Q: The target is a NUDIX domain-containing protein from Enterococcus.

Target sequence: MQVTIIDTSSEFEKKVNFSYVVIISKYMGKFLFVRHKNRITLEIPGGKIEHGETAYEAAHRELAEETGATIFSLKKVFYYEVSTPLKTDYGMVFVSNVTQKSADLKFEISELYELNEFPKNSTYPTIQQKIFSHYLLNNA

Starting minibinder: SNHLSSEEEMEILEELMEVYEELAAKQPPEMPELIEMGELIREIKKAIAQGDPAALAALEKLSDMLVDYPHH

Computed backbone of the complex, before any changes:
């Protein structure tokens, strides 16, 4: 499985369909990570774009659902390509500043962690660590 | 492509199994998604050995599951 970072481009967005969103978010100076129920690893908030959604709409929905965020910004920052020998998919990466969140999370799906750095115990470090490291290099 | 040899199919499976094994090492072994992927891997091995044309579709399904997993 290969992951490639892609700079934002309106021309690229016209040519491809995005399947995923990833939201690098901060709350009170710490990054938000989630643990899905039945998993022991942590992940950057995100998910699949649902039928009929824009990438922005999916990012807004996923961040609210997974973290309980109620007041937050969203800014597109870059894309990634994920490929196997059989398929290629694209994800859109957002950054968010979360100013208010609710304790009323979507039940049984996630647990929220507030961390200063990318977790050592991550679900898919090949994908998400590469995304997070690219963010750090360009947004430090 | 619709023209993969059994050798090419096995090479793809081996590549996907590396991803599966990395994922499985970080989760409880009883996790339903991991059980399903493990069963699919066994099915693909059997289909490749038999020259079954269903092998490619099953490989595509495994690939989708592995790419989708971190995007839950």
């Amino acid at each position: 499985m290969q992951v490639t970072i892609i700079d934002t481009s309106s021309e690229f967005e016209k040519k491809v369909n995005f399947s995923y969103v990833v939201i690098i978010s901060k709350y009170m100076g710490k990054f938000l990570f989630v643990r899905h129920k039945n998993r022991i690893t942590l992940e950057i908030p995100g998910g699949k774009i649902e039928h009929g959604e824009t990438a922005y709409e999916a990012a807004h929905r996923e961040l609210a659902e997974e973290t309980g965020a109620t007041i937050f910004s969203l800014k597109k920052v870059f894309y990634y390509e994920v490929s196997t020998p059989l398929k290629t998919d694209y994800g859109m990466v957002f950054v968010s500043n979360v100013t208010q969140k609710s304790a009323d999370l979507k039940f049984e799906i996630s647990e929220l962690y507030e961390l200063n750095e990318f977790p050592k115990n991550s679900t898919y470090p090949t994908i998400q660590q590469k995304i997070f490291s690219h963010y750090l290099l360009n947004n430090a | 492509s619709n023209h993969l040899s059994s050798e090419e199919e096995m090479e793809i499976l081996e590549e996907l199994m590396e991803v599966y094994e990395e994922l499985a090492a970080k989760q409880p072994p009883e996790m339903p998604e991991l059980i399903e992927m493990g069963e699919l891997i066994r099915e693909i091995k059997k289909a490749i050995a038999q020259g079954d044309p269903a092998a490619l579709a099953a490989l595509e399904k495994l690939s989708d599951m592995l790419v989708d997993y971190p995007h839950h």

A: All structures and outcomes here are predictions, and real binding may differ.

Q: What happens when the binder takes Lys26 to Arg and Leu59 to Phe?

A: Predicted affinity is far lower, so the starting design remains the reference. Lys26 hydrogen-bonds to the target's Ser122 backbone and rests against its Pro125, while Leu59 only grazes target Leu86. The mutant cannot be placed reliably on the target, leaving the cause unclear.

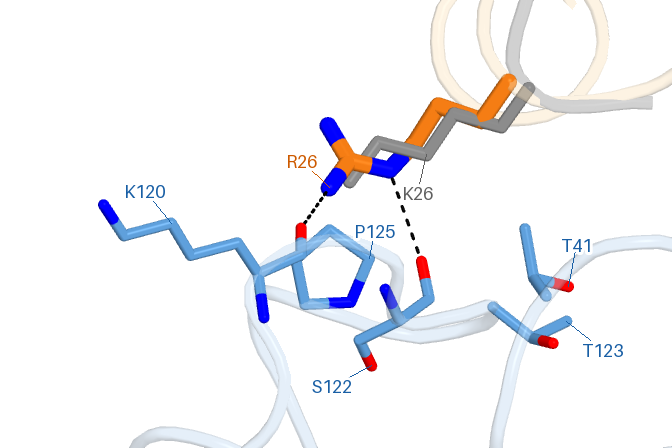
Lys26 to Arg near target Ser122 and Pro125, with the old side chain gray, the new orange and target residues blue. Dashes in these pictures mark polar contacts in a single prediction; the description keeps to bonds found in a majority of the models.

Q: And Leu16 to Asp with Leu66 to Tyr?

A: This mutant ranks far lower and is dropped. Leu16, in the first helix, lies against target Thr84; Leu66, in the third, hydrogen-bonds through its backbone to target Tyr124. Added charge or bulk may disrupt the fit, but no dependable binding arrangement emerges to check.

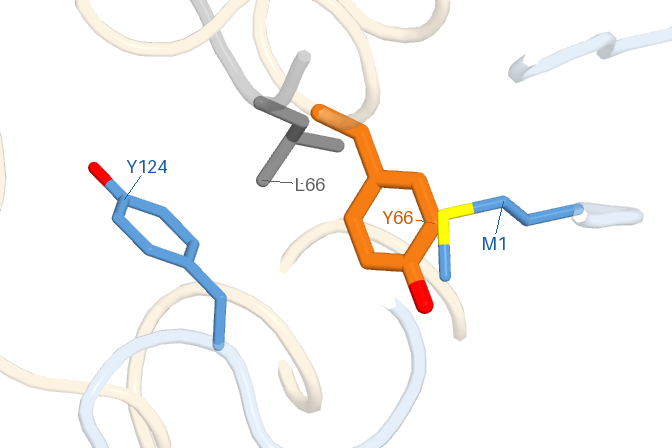
Leu66 to Tyr beside target Met1 and Tyr124.

Q: What about Glu60 to His and Val67 to Leu, in the third helix?

A: The predicted effect is positive, making this the reference. Val67 meets target Tyr20 and Val82; the longer leucine reaches the target's Met1, Val82, Ser83, Thr84 and Lys87. His60 settles against target Leu86, which glutamate hardly reached. Fuller packing at either position could explain the gain.

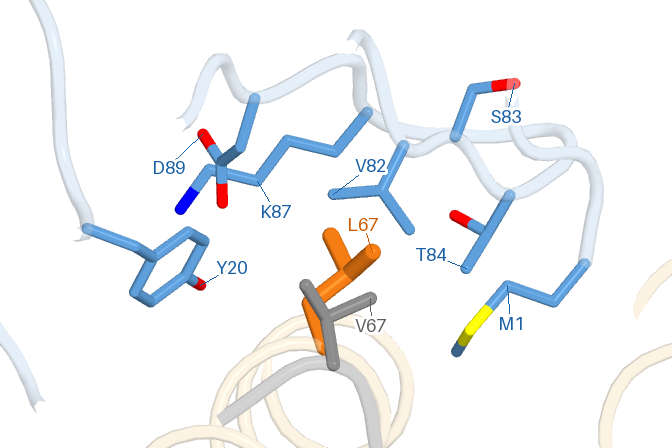
Val67 to Leu among target Met1, Tyr20, Val82, Thr84 and Lys87.

Q: How do Tyr69 to Phe and Pro70 to Ile fare?

A: They are expected to enhance affinity greatly, and both are kept. Phe69 preserves tyrosine's contacts with target Arg39 and Thr123, so the hydroxyl seems dispensable. Ile70 retains the target's Tyr124 and Ile127 and adds its Met1, though a backbone hydrogen bond to target Gln128 goes. Isoleucine may suit this hydrophobic patch and the helix better than proline, but neither mutation is isolated.

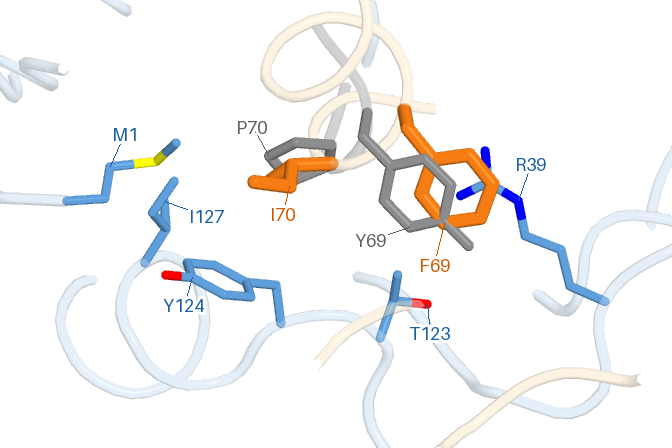
Pro70 to Ile and Tyr69 to Phe with target Met1, Arg39, Tyr124 and Ile127.

Q: What of Leu23 to Tyr, Leu67 to Ser and Asp68 to Arg?

A: The predicted effect is strongly negative; the reference stands. Ser67 trades leucine's broad packing for a hydrogen bond to target Asp89, and Arg68 forfeits the salt bridge to the target's positive Lys48. Both losses plausibly matter. Tyr23 still contacts target Thr123 and Tyr124.

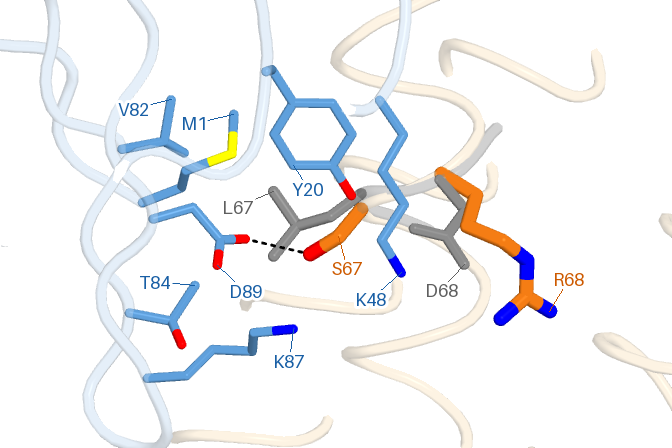
Leu67 to Ser and Asp68 to Arg near target Lys48, Val82 and Asp89.

Q: And Lys26 to Ala with Leu59 to Lys?

A: Predicted affinity is lower, so neither stays. Alanine cannot supply Lys26's hydrogen bond to target Ser122 and scarcely reaches target Thr41, a likely cost. Position 59 remains at the fringe of target Leu86, though a charge there could unsettle the binder itself.

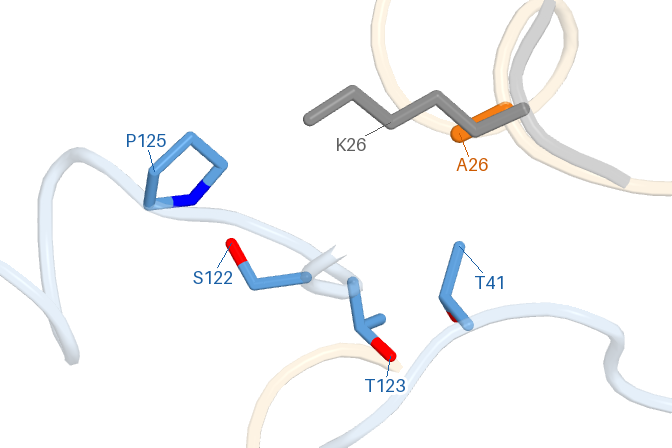
Lys26 to Ala beside target Thr41 and Ser122.

Q: What comes of Pro28 to Ala and Leu59 to Arg?

A: The pair is expected to reduce affinity and is set aside. Pro28, in a binder loop, leans on target Ile40, a hydrophobic contact that alanine mostly loses. Arg59, like leucine, only brushes target Leu86, but may share responsibility.

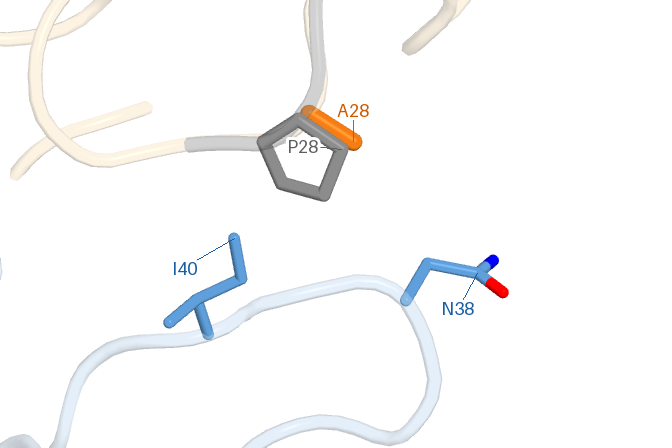
Pro28 to Ala near target Asn38 and Ile40.

Q: How about Leu23 to Phe and Leu67 to Arg?

A: This ranks far lower, leaving the reference unchanged. Arg67 forms hydrogen bonds and a salt bridge with target Asp89, but leaves the target's Met1 and Val82 and approaches its positive Lys87. Polar bonds seem a poor substitute for hydrophobic packing here. Phe23 also loses leucine's contact with target Tyr124.

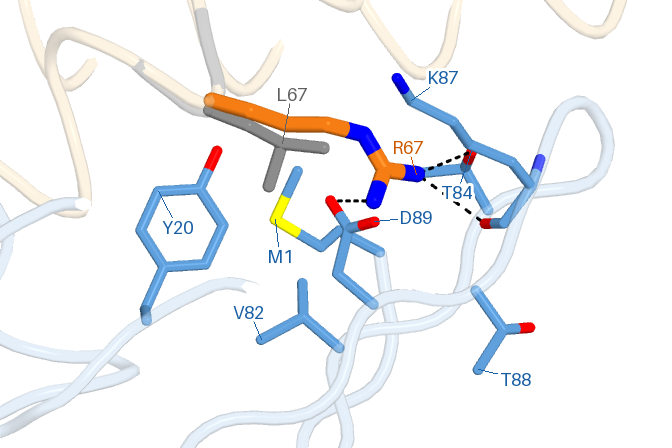
Leu67 to Arg among target Met1, Val82, Lys87 and Asp89.

Q: And Leu16 to Phe, Met31 to Glu and Ser63 to His?

A: Predicted affinity is higher, and this mutant becomes the reference. Phe16 keeps target Thr84 and extends to its hydrophobic neighbor Leu86. His63 retains serine's hydrogen bond to target Thr84 and adds one to target Asp89. Glu31 stays against target Asn38 but leaves target Arg39. The larger rings may bridge gaps, although individual contributions cannot be separated.

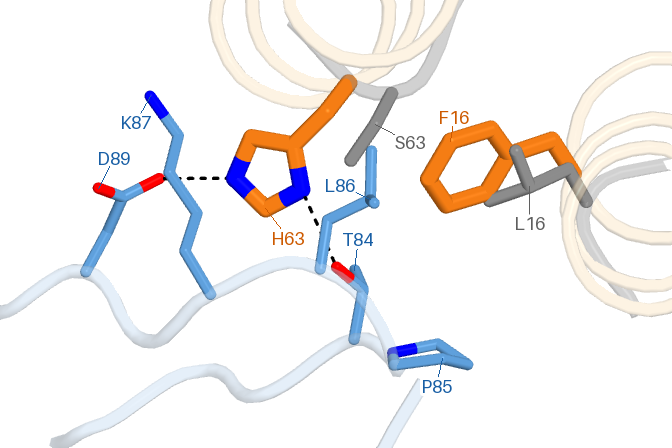
Ser63 to His and Leu16 to Phe with target Thr84, Leu86 and Asp89.

Q: What do Phe16 to Ile, Phe69 to Asn and Ile70 to Val do?

A: They are expected to reduce affinity sharply and are discarded. Ile16 loses target Thr84 and only skims target Leu86. Asn69 hydrogen-bonds to target Arg39 but lacks the ring's packing against it and target Thr123. Val70 keeps isoleucine's partners, so the missing aromatic rings are the likelier cause.

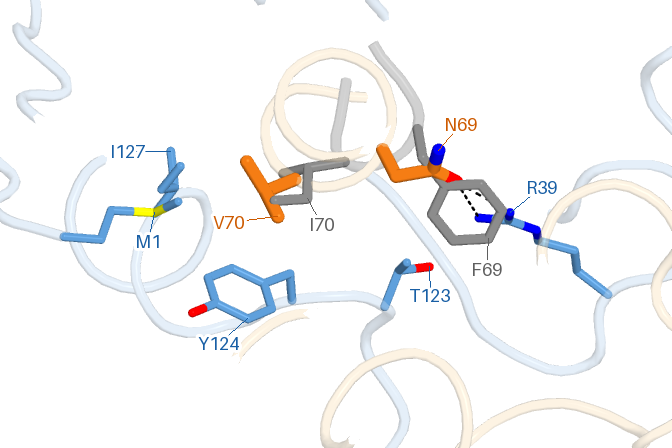
Ile70 to Val and Phe69 to Asn near target Arg39, Thr123 and Tyr124.

Q: What about Asn2 to Glu and Glu30 to Asp?

A: The predicted effect is roughly neutral, so the reference stays. Neither loop position has a lasting contact with the target, before or after.

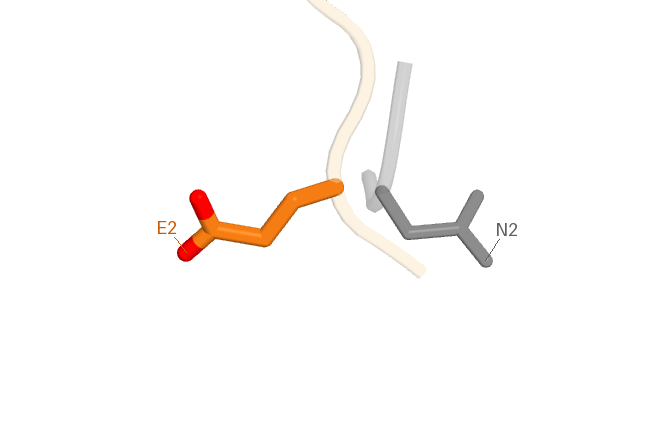
Asn2 to Glu, with no target residue close enough to draw.

Q: And Glu15 to Arg with Leu23 to Lys?

A: Predicted affinity is much lower, and neither is kept. Arg15 loses glutamate's contact with target Pro85. Lys23 gives up leucine's packing against target Thr123 and Tyr124, where a charge probably fits poorly. Elsewhere, the salt bridge from binder Asp68 to target Lys48 disappears.

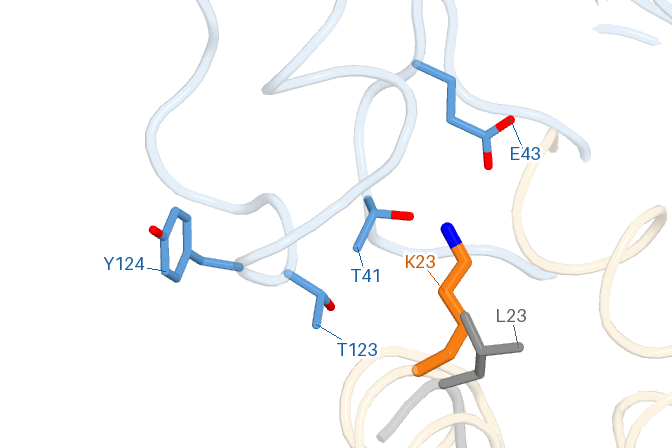
Leu23 to Lys near target Glu43, Thr123 and Tyr124.

Q: How does Ile12 to Val with His72 to Ser compare?

A: It ranks about the same and is not adopted. The smaller valine still covers target Pro85 and Leu86. Ser72 keeps the backbone hydrogen bond to target His36 and exchanges packing there for a hydrogen bond to target Arg39, perhaps an even trade.

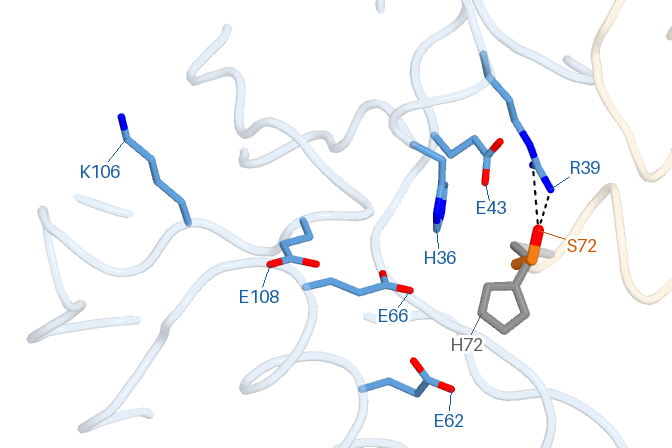
His72 to Ser beside target His36 and Arg39.

Q: What of Leu4 to Glu, Glu15 to Pro and Glu33 to Gln?

A: Predicted affinity hardly changes, and the reference holds. Leu4 has only a marginal contact with target Leu86 to lose, and Pro15 still meets target Pro85. Gln33 replaces the salt bridge to target Arg39 with a hydrogen bond, suggesting the charge is optional.

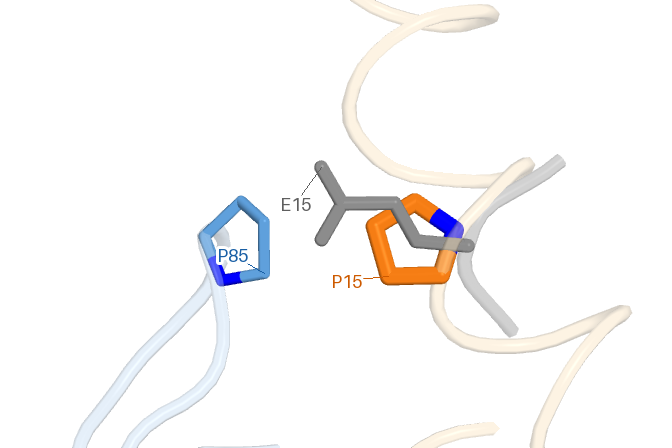
Glu15 to Pro beside target Pro85.

Q: And Asn2 to Glu paired with His72 to Ser?

A: The predicted effect is about neutral; neither carries forward. Position 2 makes no steady contact, and Ser72 again hydrogen-bonds to target His36 and Arg39, so the binder's terminal ring appears replaceable.

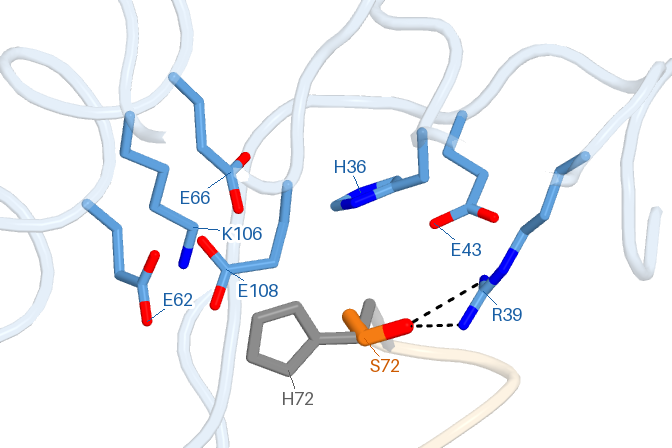
His72 to Ser with target His36 and Arg39 nearby.

Q: What happens with Gln27 to Asn and Pro32 to His?

A: The mutant ranks far lower and is dropped. Asn27 preserves glutamine's hydrogen bonds to target Ile40 and Thr41, but His32 loses proline's contact with target Asn38, and binder Pro28 leaves target Ile40. The binder's loop may shift, though the contacts only partly explain so large a fall.

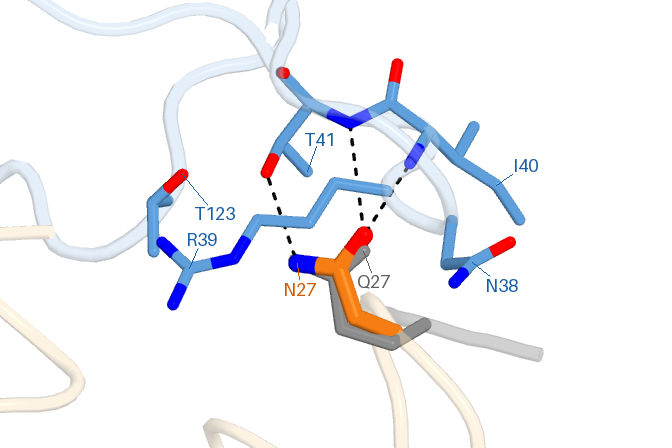
Gln27 to Asn near target Arg39, Ile40 and Thr41.

Q: How about Ile12 to Leu, Asp64 to Ile and His72 to Ile?

A: The predicted effect is negative, so the reference remains. Nonpolar Ile64 cannot keep the salt bridge to target Lys87, and Ile72 touches target His36 and Arg39 without the backbone hydrogen bond to the former. Leu12 retains isoleucine's contacts, pointing tentatively to those polar losses.

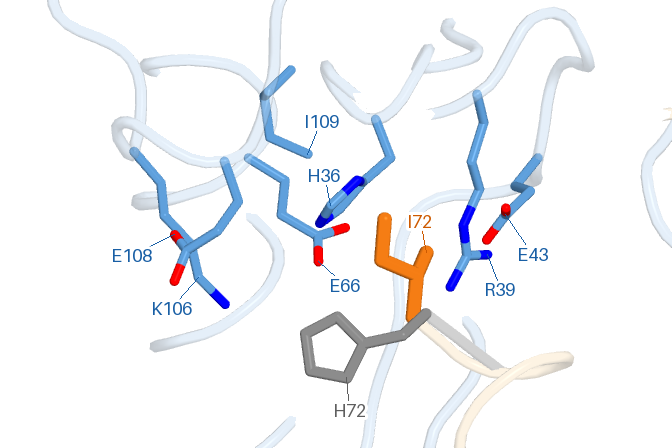
His72 to Ile beside target His36 and Arg39.

Q: And Lys26 to Met with Ile70 to Asn?

A: These are expected to reduce affinity and are not kept. Met26 lies against target Thr41 and Pro125 but lacks lysine's hydrogen bond to target Ser122. Asn70 regains the backbone bond to target Gln128, yet loses target Met1 and puts a polar group on a hydrophobic patch. Either could be responsible.

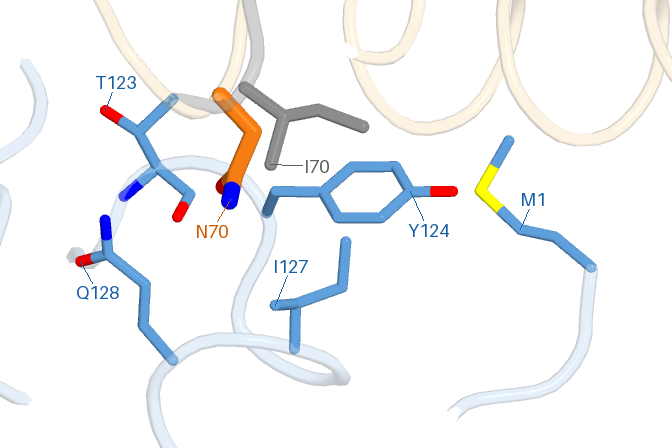
Ile70 to Asn among target Met1, Tyr124, Ile127 and Gln128.

Q: Which design is best overall?

A: The reference carrying Leu16 to Phe, Met31 to Glu, Glu60 to His, Ser63 to His, Val67 to Leu, Tyr69 to Phe and Pro70 to Ile. It ranks far higher than the start, with a confidently predicted interface.

Its sequence: SNHLSSEEEMEILEEFMEVYEELAAKQPPEEPELIEMGELIREIKKAIAQGDPAALAALHKLHDMLLDFIHH

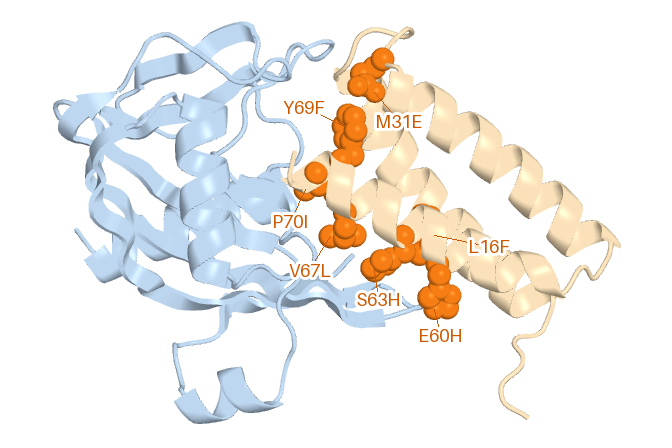
The final complex, target pale blue and binder pale orange, with mutated side chains as orange spheres.

Q: What does this target want from a binder?

A: The predictions favor hydrophobic packing: leucine at binder position 67 against target Met1 and Val82, isoleucine at 70 and leucine at 23 against target Tyr124, and aromatic rings at 16 and 69 against target Leu86 and Arg39, respectively. They also favor polar links from the binder's Lys26, Gln27, His63, Asp64 and Asp68 to the target's Ser122, Thr41, Asp89, Lys87 and Lys48, in that order.

Because mutations come in groups, each preference is an inference. The predictions argue against polar replacements at binder positions 16, 23, 67, 69 and 70, even where new hydrogen bonds form, against rings at 23, and against replacing Lys26, Pro28, Pro32, Leu59 or the aspartates that face the target's lysines.